The target was a bacterial putative conserved protein, described as SACSIN-like (C-terminal domain of a eukaryotic chaperone).

Target sequence: MLDTAIYHCQQAAEKAVKGYLVFCDQEFERTHDIELLVQTAARYAQGFLNWIDVGIKLTPYARIYRYPGYAGEPDSEQVAWALSAAEGLYRFVVSLLPPEIGTE

Starting antibody Fv, with VH and VL each numbered sequentially: VH: EVQLVQSGAEVKKPGESLKISCKGSGYTFTDSWIGWVRQMPGKGLEWMGVIQLEYSETRYSPSFQGQVTISADKSISTAYLQWSSLKASDTAMYYCARASRRKKNEEDGAFGAVWGKGTTVTVSS VL: QSVLTQPPSASGTPGQRVTISCSGSSSKKRIKLVYWYQQLPGTAPKLFIYRNNKRPSGVPDRFSGSKSGTSASLAISGLRSEDEADYYCAALVPPPNFYVFGTGTKVTVL

The predicted pose of the binder on its target:
Amino acid sequence: MLDTAIYHCQQAAEKAVKGYLVFCDQEFERTHDIELLVQTAARYAQGFLNWIDVGIKLTPYARIYRYPGYAGEPDSEQVAWALSAAEGLYRFVVSLLPPEIGTE
Amino acid sequence: EVQLVQSGAEVKKPGESLKISCKGSGYTFTDSWIGWVRQMPGKGLEWMGVIQLEYSETRYSPSFQGQVTISADKSISTAYLQWSSLKASDTAMYYCARASRRKKNEEDGAFGAVWGKGTTVTVSS
Amino acid sequence: QSVLTQPPSASGTPGQRVTISCSGSSSKKRIKLVYWYQQLPGTAPKLFIYRNNKRPSGVPDRFSGSKSGTSASLAISGLRSEDEADYYCAALVPPPNFYVFGTGTKVTVL
């Protein structure tokens, strides 16, 4: 349950940043590395520099908790942080899109 | 309804600094972009840049990058356009325009759904 | 630099259909979202078309927009004297995603 939730936080953040790069018609590496994706996006919106630390911290969750038995469950504080961080990054990305695209 | 109220006309000399404002009025605290548009006398519209008010993220037209500064004070829903050193060629009408997220009306999300009335800036010796 | 080119002028008599083209100068840069603005003398522009072909509330249905690849068009059917104004297209062009205005078209009603 908590391992599934934290994995989806990483996936949501990864997809959000990739979605921005697609909007910019930019190529990017096929990766789960959110730090790398955020650094790439920062070339087009400087505000992404504020999300590098979030990217570093979320990236491991692409693997650590993806499969049962890989590691123990994350604690509830770690999941709460990951959820808040992923939502924050998602809202930031949406704020960079033309408002008429994001209103539907 | 939402309106954009721009600061009054300015008469300046070359080399002087200037900061003009565009204040949103209304009760909506939606995610908004405020953009600036120049219109030189007898000429067309030129997009200068935009600021996203919540995050202060800016975008500039390449023609205006480094020439002006766009900023905002989100606590009073105000965007600013600023020159450090005016030139005679800065003589123009300056409009602000808005696009808002999360409004019921789709059209509110379009750039220029709301316009200010403009600020005339005259720069001459 | 990206430029959206419009004819400098267009004219018609009352009741005629007038079309205004809006085209990019580079085939490498696609137009993402197209807008049209009407500007009456001495006033701020007003949004007439957004998202390529949608009309805001209060804009007559005789105004229509279309988009194809790197170009767009505004059509005014049933031309009326109050349609005499300057018309500007604008669009997002990638990358970087910027808004760019067209050169403007003065519509005259004869």

All structures and binding effects described here were computed, not measured.

## Variant 1

In VH Arg102→Lys / VL Leu33→Arg, the original arginine had no stable contact, while the leucine lay against target Pro98, Glu100 and Ile101. With these substitutions, the binder was expected to bind less tightly than the starting design, which remained the baseline. No reliable pose emerged, so lost nonpolar packing was only a possible cause.

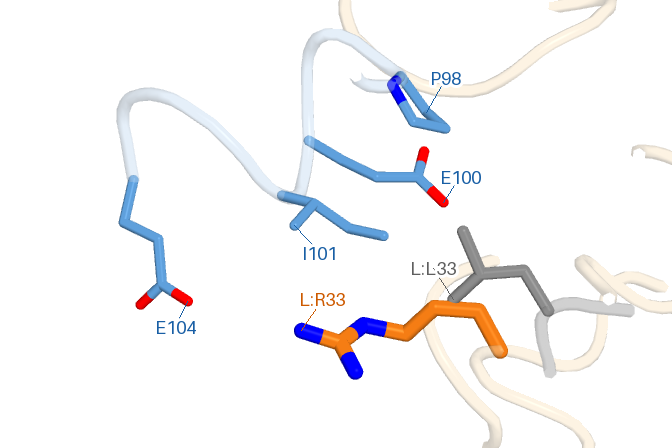
VL Leu33→Arg, with the old side chain gray, the new one orange, and target Pro98, Glu100, Ile101 and Glu104 blue. Only one of the repeated predictions is pictured each time, with dashes for its possible hydrogen bonds; the description keeps to bonds found in a majority of the models.

## Variant 2

VH Arg102→Asn / VL Leu92→Ile changed the same arginine and a leucine resting on target Pro98. The binder ended up with about the baseline's predicted affinity, and the pair was not kept. VL Ile92 still covered that proline, suggesting that either isomer fitted, while VH Asn102 grazed target Thr103.

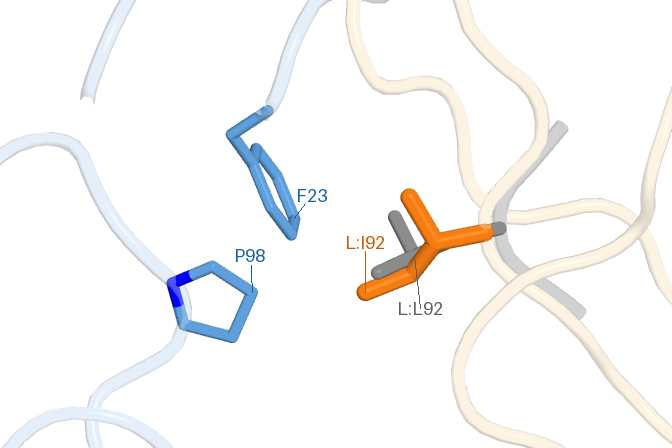
VL Leu92→Ile beside target Phe23 and Pro98.

## Variant 3

VH Glu106→Arg / VL Tyr35→Asn replaced an acid near the like-charged target Glu104 and a tyrosine that packed and hydrogen-bonded with target Glu100. This variant roughly matched the baseline in predicted binding and was set aside. Both new residues only brushed those glutamates. Relieved repulsion and a new hydrogen bond from VH Lys103 to the target Pro99 backbone may have offset the tyrosine's loss.

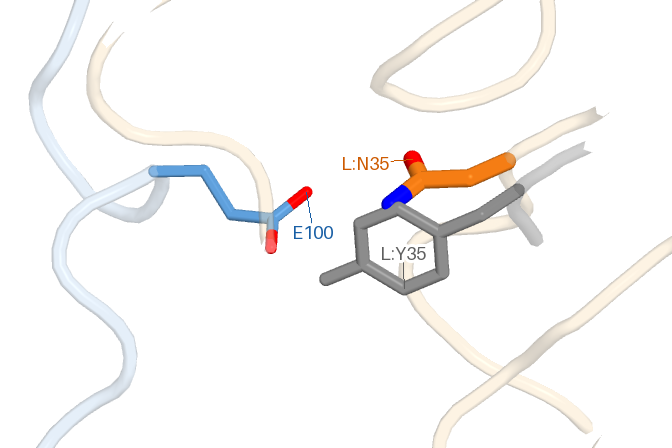
VL Tyr35→Asn beside target Glu100.

## Variant 4

VH Arg102→His / VH Ala110→Lys altered the unengaged arginine and an alanine that grazed target Glu100. Introducing them sharply lowered predicted binding, and the baseline stood. The complex could not be modelled confidently. Despite its complementary charge, lysine may have been too large for the alanine's space.

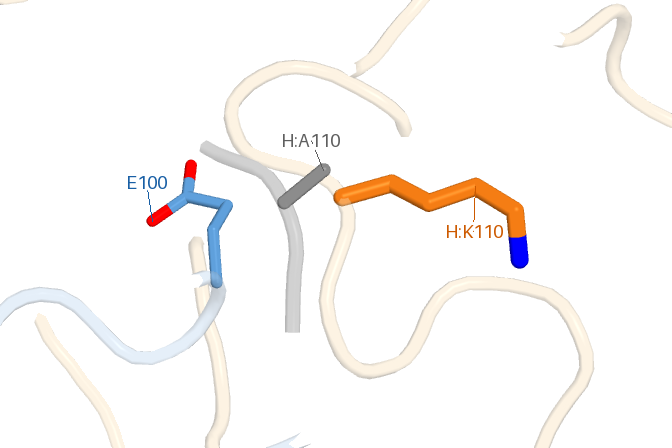
VH Ala110→Lys beside target Glu100.

## Variant 5

VH Ser100→Asp / VL Tyr35→Asp replaced a serine that skimmed target Pro99 and the tyrosine bonded to target Glu100. The change greatly decreased computed affinity and was dropped. No dependable pose resulted. Since asparagine had been tolerated at VL 35, repulsion between the added acids and target Glu100 was a plausible cause.

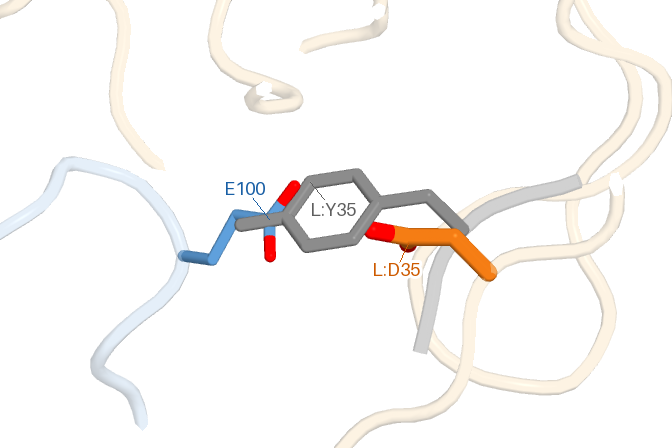
VL Tyr35→Asp beside target Glu100.

## Variant 6

In VH Glu57→Asp / VL Leu33→Phe, the glutamate had touched target Ala45 and Leu96 and hydrogen-bonded to the target backbone at Gln46 and Gly47. The leucine had covered target Pro98, Glu100 and Ile101. With this pair, binding was expected to weaken, so the baseline stayed. VH Asp57 retained only target Leu96, probably for lack of reach, and VL Phe33 lost target Pro98.

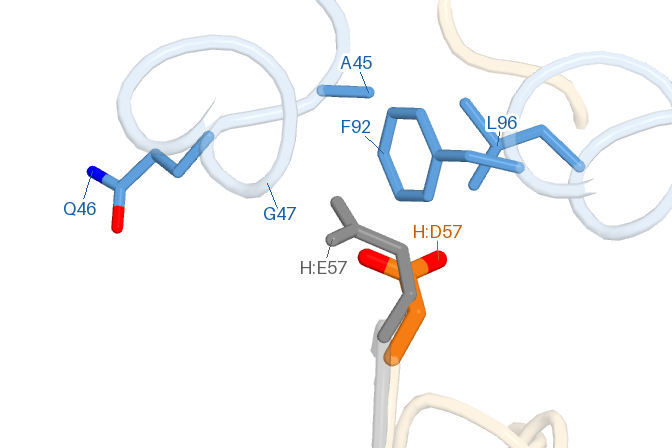
VH Glu57→Asp near target Ala45, Gln46, Gly47 and Leu96.

## Variant 7

VH Gln52→Met / VL Val93→Leu exchanged a glutamine lying against target Ser95 and a valine with no lasting contact. The result was a stronger predicted binder, which became the baseline. VH Met52 settled against target Leu96, VL Leu93 brushed target Phe23, and VH Trp33 gained target Leu97 and Pro98. Added hydrophobic packing apparently outweighed the backbone hydrogen bonds that VH Glu57 lost.

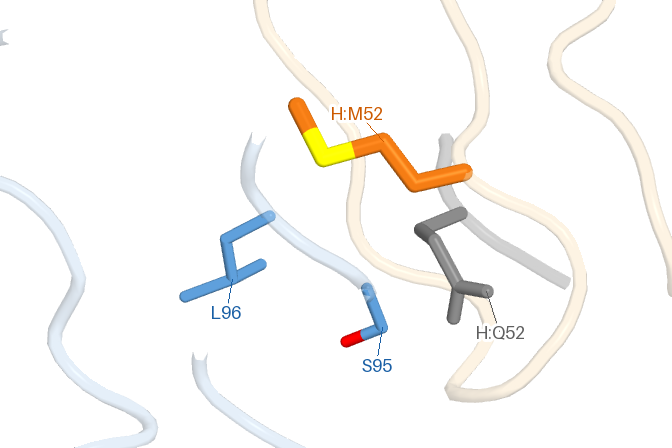
VH Gln52→Met beside target Ser95 and Leu96.

## Variant 8

In VL Leu33→Lys / VL Tyr99→Phe, the leucine had rested on target Glu100 and the tyrosine had grazed target Pro98. This variant underperformed the baseline in modelled binding and was discarded. VL Lys33 only skimmed target Glu100, Ile101 and Glu104, and VL Phe99 made no stable contact. A positive charge without a salt bridge seemed a poor trade for packing.

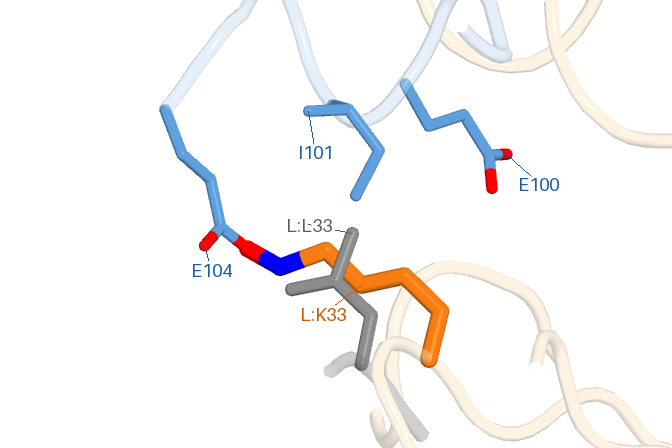
VL Leu33→Lys near target Glu100, Ile101 and Glu104.

## Variant 9

VH Arg59→Asn / VH Arg102→Asp removed two arginines, the first touching target Ala45 and the second unengaged. Introducing the pair raised predicted binding, and both were carried forward. Neither new residue held a steady contact, so direct interactions did not explain the gain. The effect may have come through VH Arg101, which added packing and a backbone hydrogen bond at target Ser95.

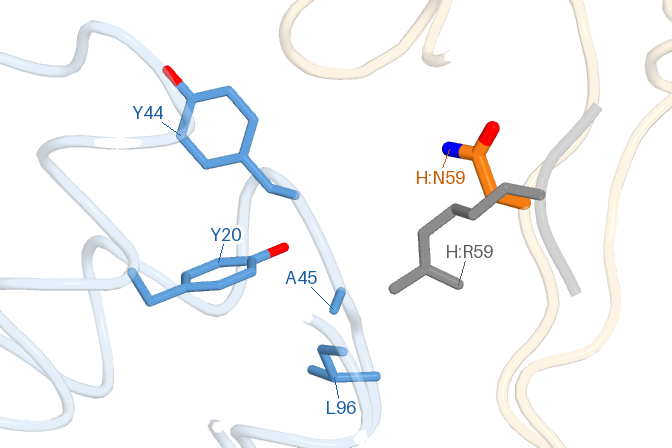
VH Arg59→Asn near target Tyr20, Tyr44, Ala45 and Leu96.

## Variant 10

In VH Arg101→Tyr / VL Leu92→Ile, the arginine had hydrogen-bonded to the target backbone at Val94, Ser95 and Leu97 and reached target Pro99. The leucine had contacted target Phe23, Pro98 and Ile101. The change decreased computed affinity and was not kept. VH Tyr101 preserved the arginine's contacts, while VL Ile92 lost target Ile101. Isoleucine's earlier tolerance cast suspicion on tyrosine, perhaps because a positive charge better suited the carbonyls at this helix end.

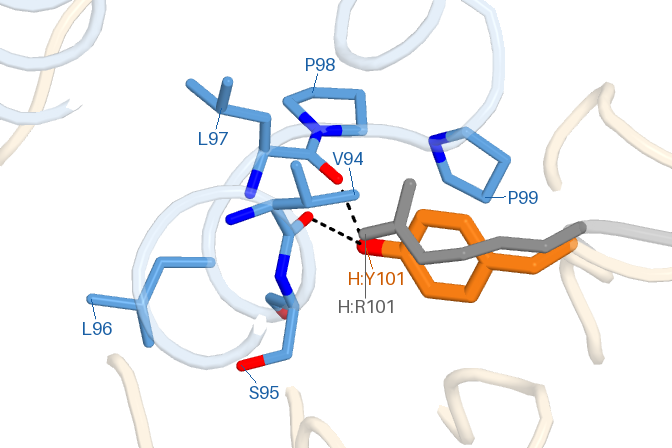
VH Arg101→Tyr along target Val94 through Pro99.

## Variant 11

VH Tyr55→Pro / VH Gly109→Asp replaced a ring lying across target Arg91, Phe92 and Ser95 and a glycine bonded backbone to backbone with target Glu100. With both, the binder was expected to bind far less tightly, and the baseline held. VH Pro55 lost target Arg91, and VH Asp109 traded the hydrogen bond for contact with target Pro99. Adding proline or removing glycine could each have distorted a loop.

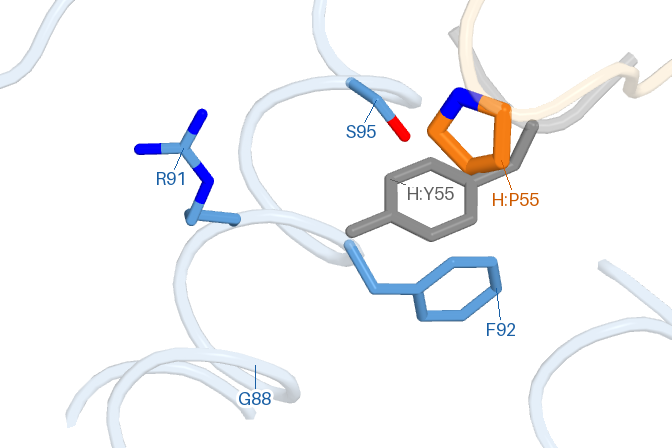
VH Tyr55→Pro beside target Arg91, Phe92 and Ser95.

## Variant 12

VH Ala99→Leu / VH Glu106→Pro changed an alanine against target Pro99 and a glutamate by then lacking stable contacts. The binder came out stronger in prediction and became the baseline. VH Leu99 kept the proline contact, VH Lys103 joined it as VH Trp33 withdrew, and VH Pro106 grazed target Glu100. Fuller nonpolar coverage or a stiffer loop could have been responsible.

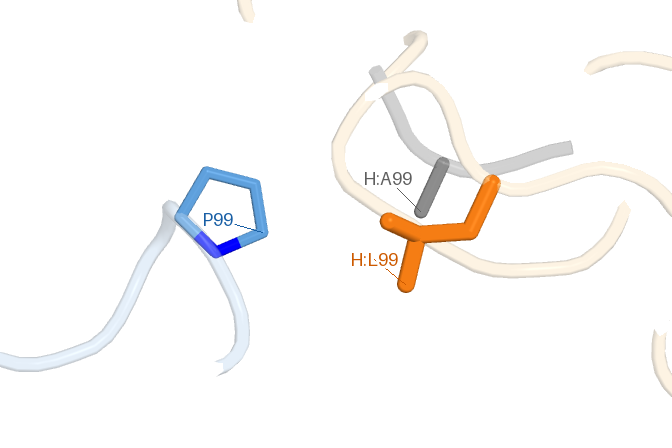
VH Ala99→Leu beside target Pro99.

## Variant 13

In VH Tyr55→Met / VL Lys32→Phe, the tyrosine had touched target Phe92 and Ser95. The lysine had formed a salt bridge with target Asp25, plus packing and a backbone hydrogen bond with target Phe23. This variant fell short of the baseline in predicted binding and was dropped. VH Met55 kept only target Phe92. VL Phe32 met target Phe23 and Ile101, which probably did not repay the two lost polar bonds.

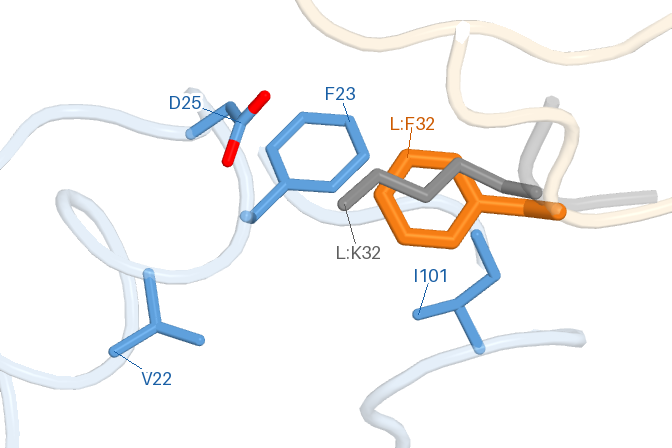
VL Lys32→Phe near target Phe23, Asp25 and Ile101.

## Variant 14

VH Tyr55→Arg / VL Pro94→Phe replaced the same tyrosine and a proline nestled against target Cys24 and Asp25. Introducing them lowered predicted binding steeply, leaving the baseline unchanged. No trustworthy pose was available to explain this, though arginine might have been repelled by target Arg91, or phenylalanine might have crowded the proline's site.

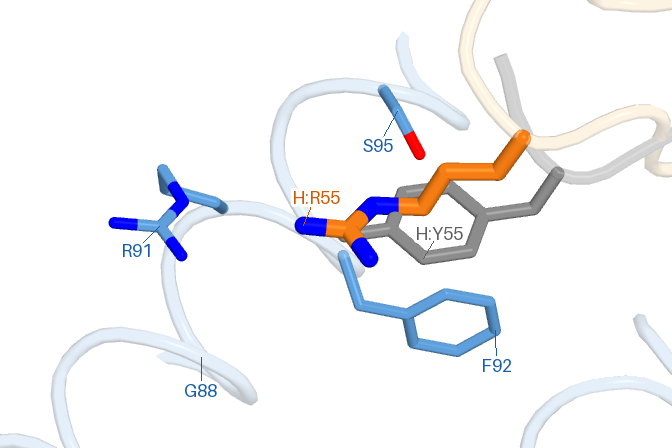
VH Tyr55→Arg beside target Arg91, Phe92 and Ser95.

## Variant 15

In VH Gly109→Phe / VL Arg30→Pro, the glycine had lightly touched target Pro99 and Glu100, and the arginine target Asp25. The change decreased modelled affinity and was not retained. VH Phe109 packed against both of the glycine's neighbours, but VL Pro30 made no steady contact and VH Lys103 lost target Pro99. The ring may have displaced that lysine.

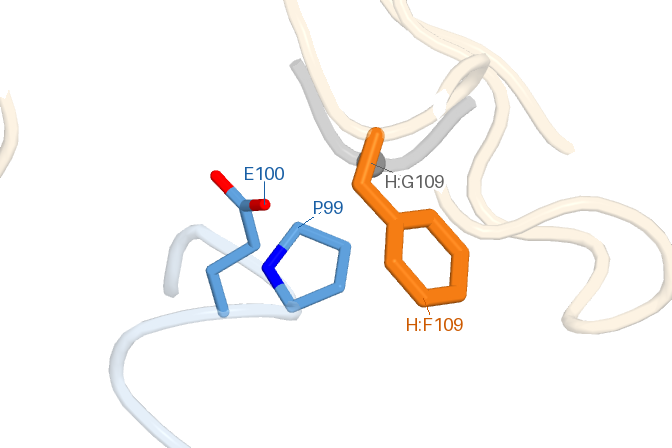
VH Gly109→Phe beside target Pro99 and Glu100.

## Variant 16

VH Gly109→Glu / VL Pro95→Ala altered the same glycine and a proline seated against target Phe23, Cys24 and Tyr44. With this pair, the binder was expected to bind less tightly, and the baseline stayed. VL Ala95 barely reached that patch, while VH Glu109 met target Pro99 and VH Lys103 again lost it. Either loss of packing could have contributed.

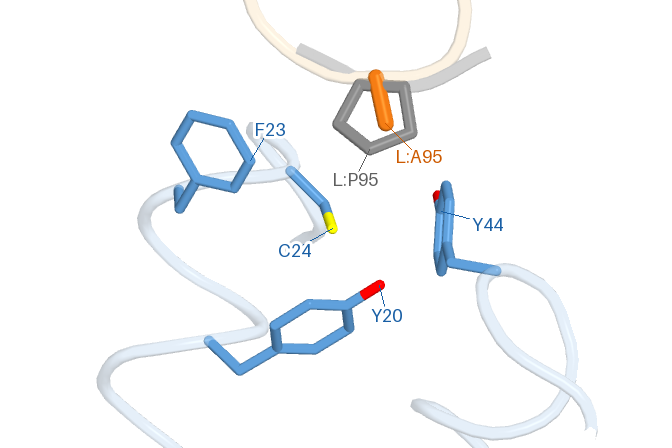
VL Pro95→Ala near target Phe23, Cys24 and Tyr44.

## Final design

Variant 12 was the best overall, with far stronger predicted binding than the start and a confidently modelled interface. It carried VH Gln52→Met / Arg59→Asn / Ala99→Leu / Arg102→Asp / Glu106→Pro and VL Val93→Leu.

Final sequence: VH: EVQLVQSGAEVKKPGESLKISCKGSGYTFTDSWIGWVRQMPGKGLEWMGVIMLEYSETNYSPSFQGQVTISADKSISTAYLQWSSLKASDTAMYYCARLSRDKKNPEDGAFGAVWGKGTTVTVSS VL: QSVLTQPPSASGTPGQRVTISCSGSSSKKRIKLVYWYQQLPGTAPKLFIYRNNKRPSGVPDRFSGSKSGTSASLAISGLRSEDEADYYCAALLPPPNFYVFGTGTKVTVL

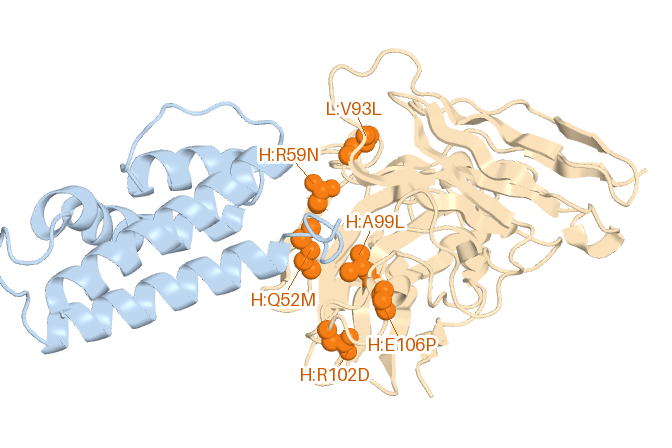
The final complex, with the target pale blue, the binder pale orange and side chains differing from the start as orange spheres.

## What the predictions favored

The predictions favored nonpolar coverage of target Leu96 through Pro99, supplied by VH Trp33, Met52 and Leu99 and VL Leu92. They also favored keeping VH Tyr55 against target Phe92 and Ser95, VL Leu33 against target Glu100, and the compact VL Pro94 and Pro95 around target Phe23 through Asp25.

Polar contacts framed this packing. VH Arg101 bonded to the target backbone at Val94 and Leu97, and the long VH Glu57 reached the target Gly47 backbone in the final model. VL Lys32 paired with target Asp25, and VH Glu54 with target Arg91.

The predictions disfavored replacing VH Tyr55 or Gly109, placing basic or aromatic residues at VL 33, and adding lysine at VH 110 or acids beside target Glu100. Because substitutions always came in pairs, these preferences remained inferences, best supported at VH 55, VH 109 and VL 33, where several different replacements all accompanied weaker predicted binding.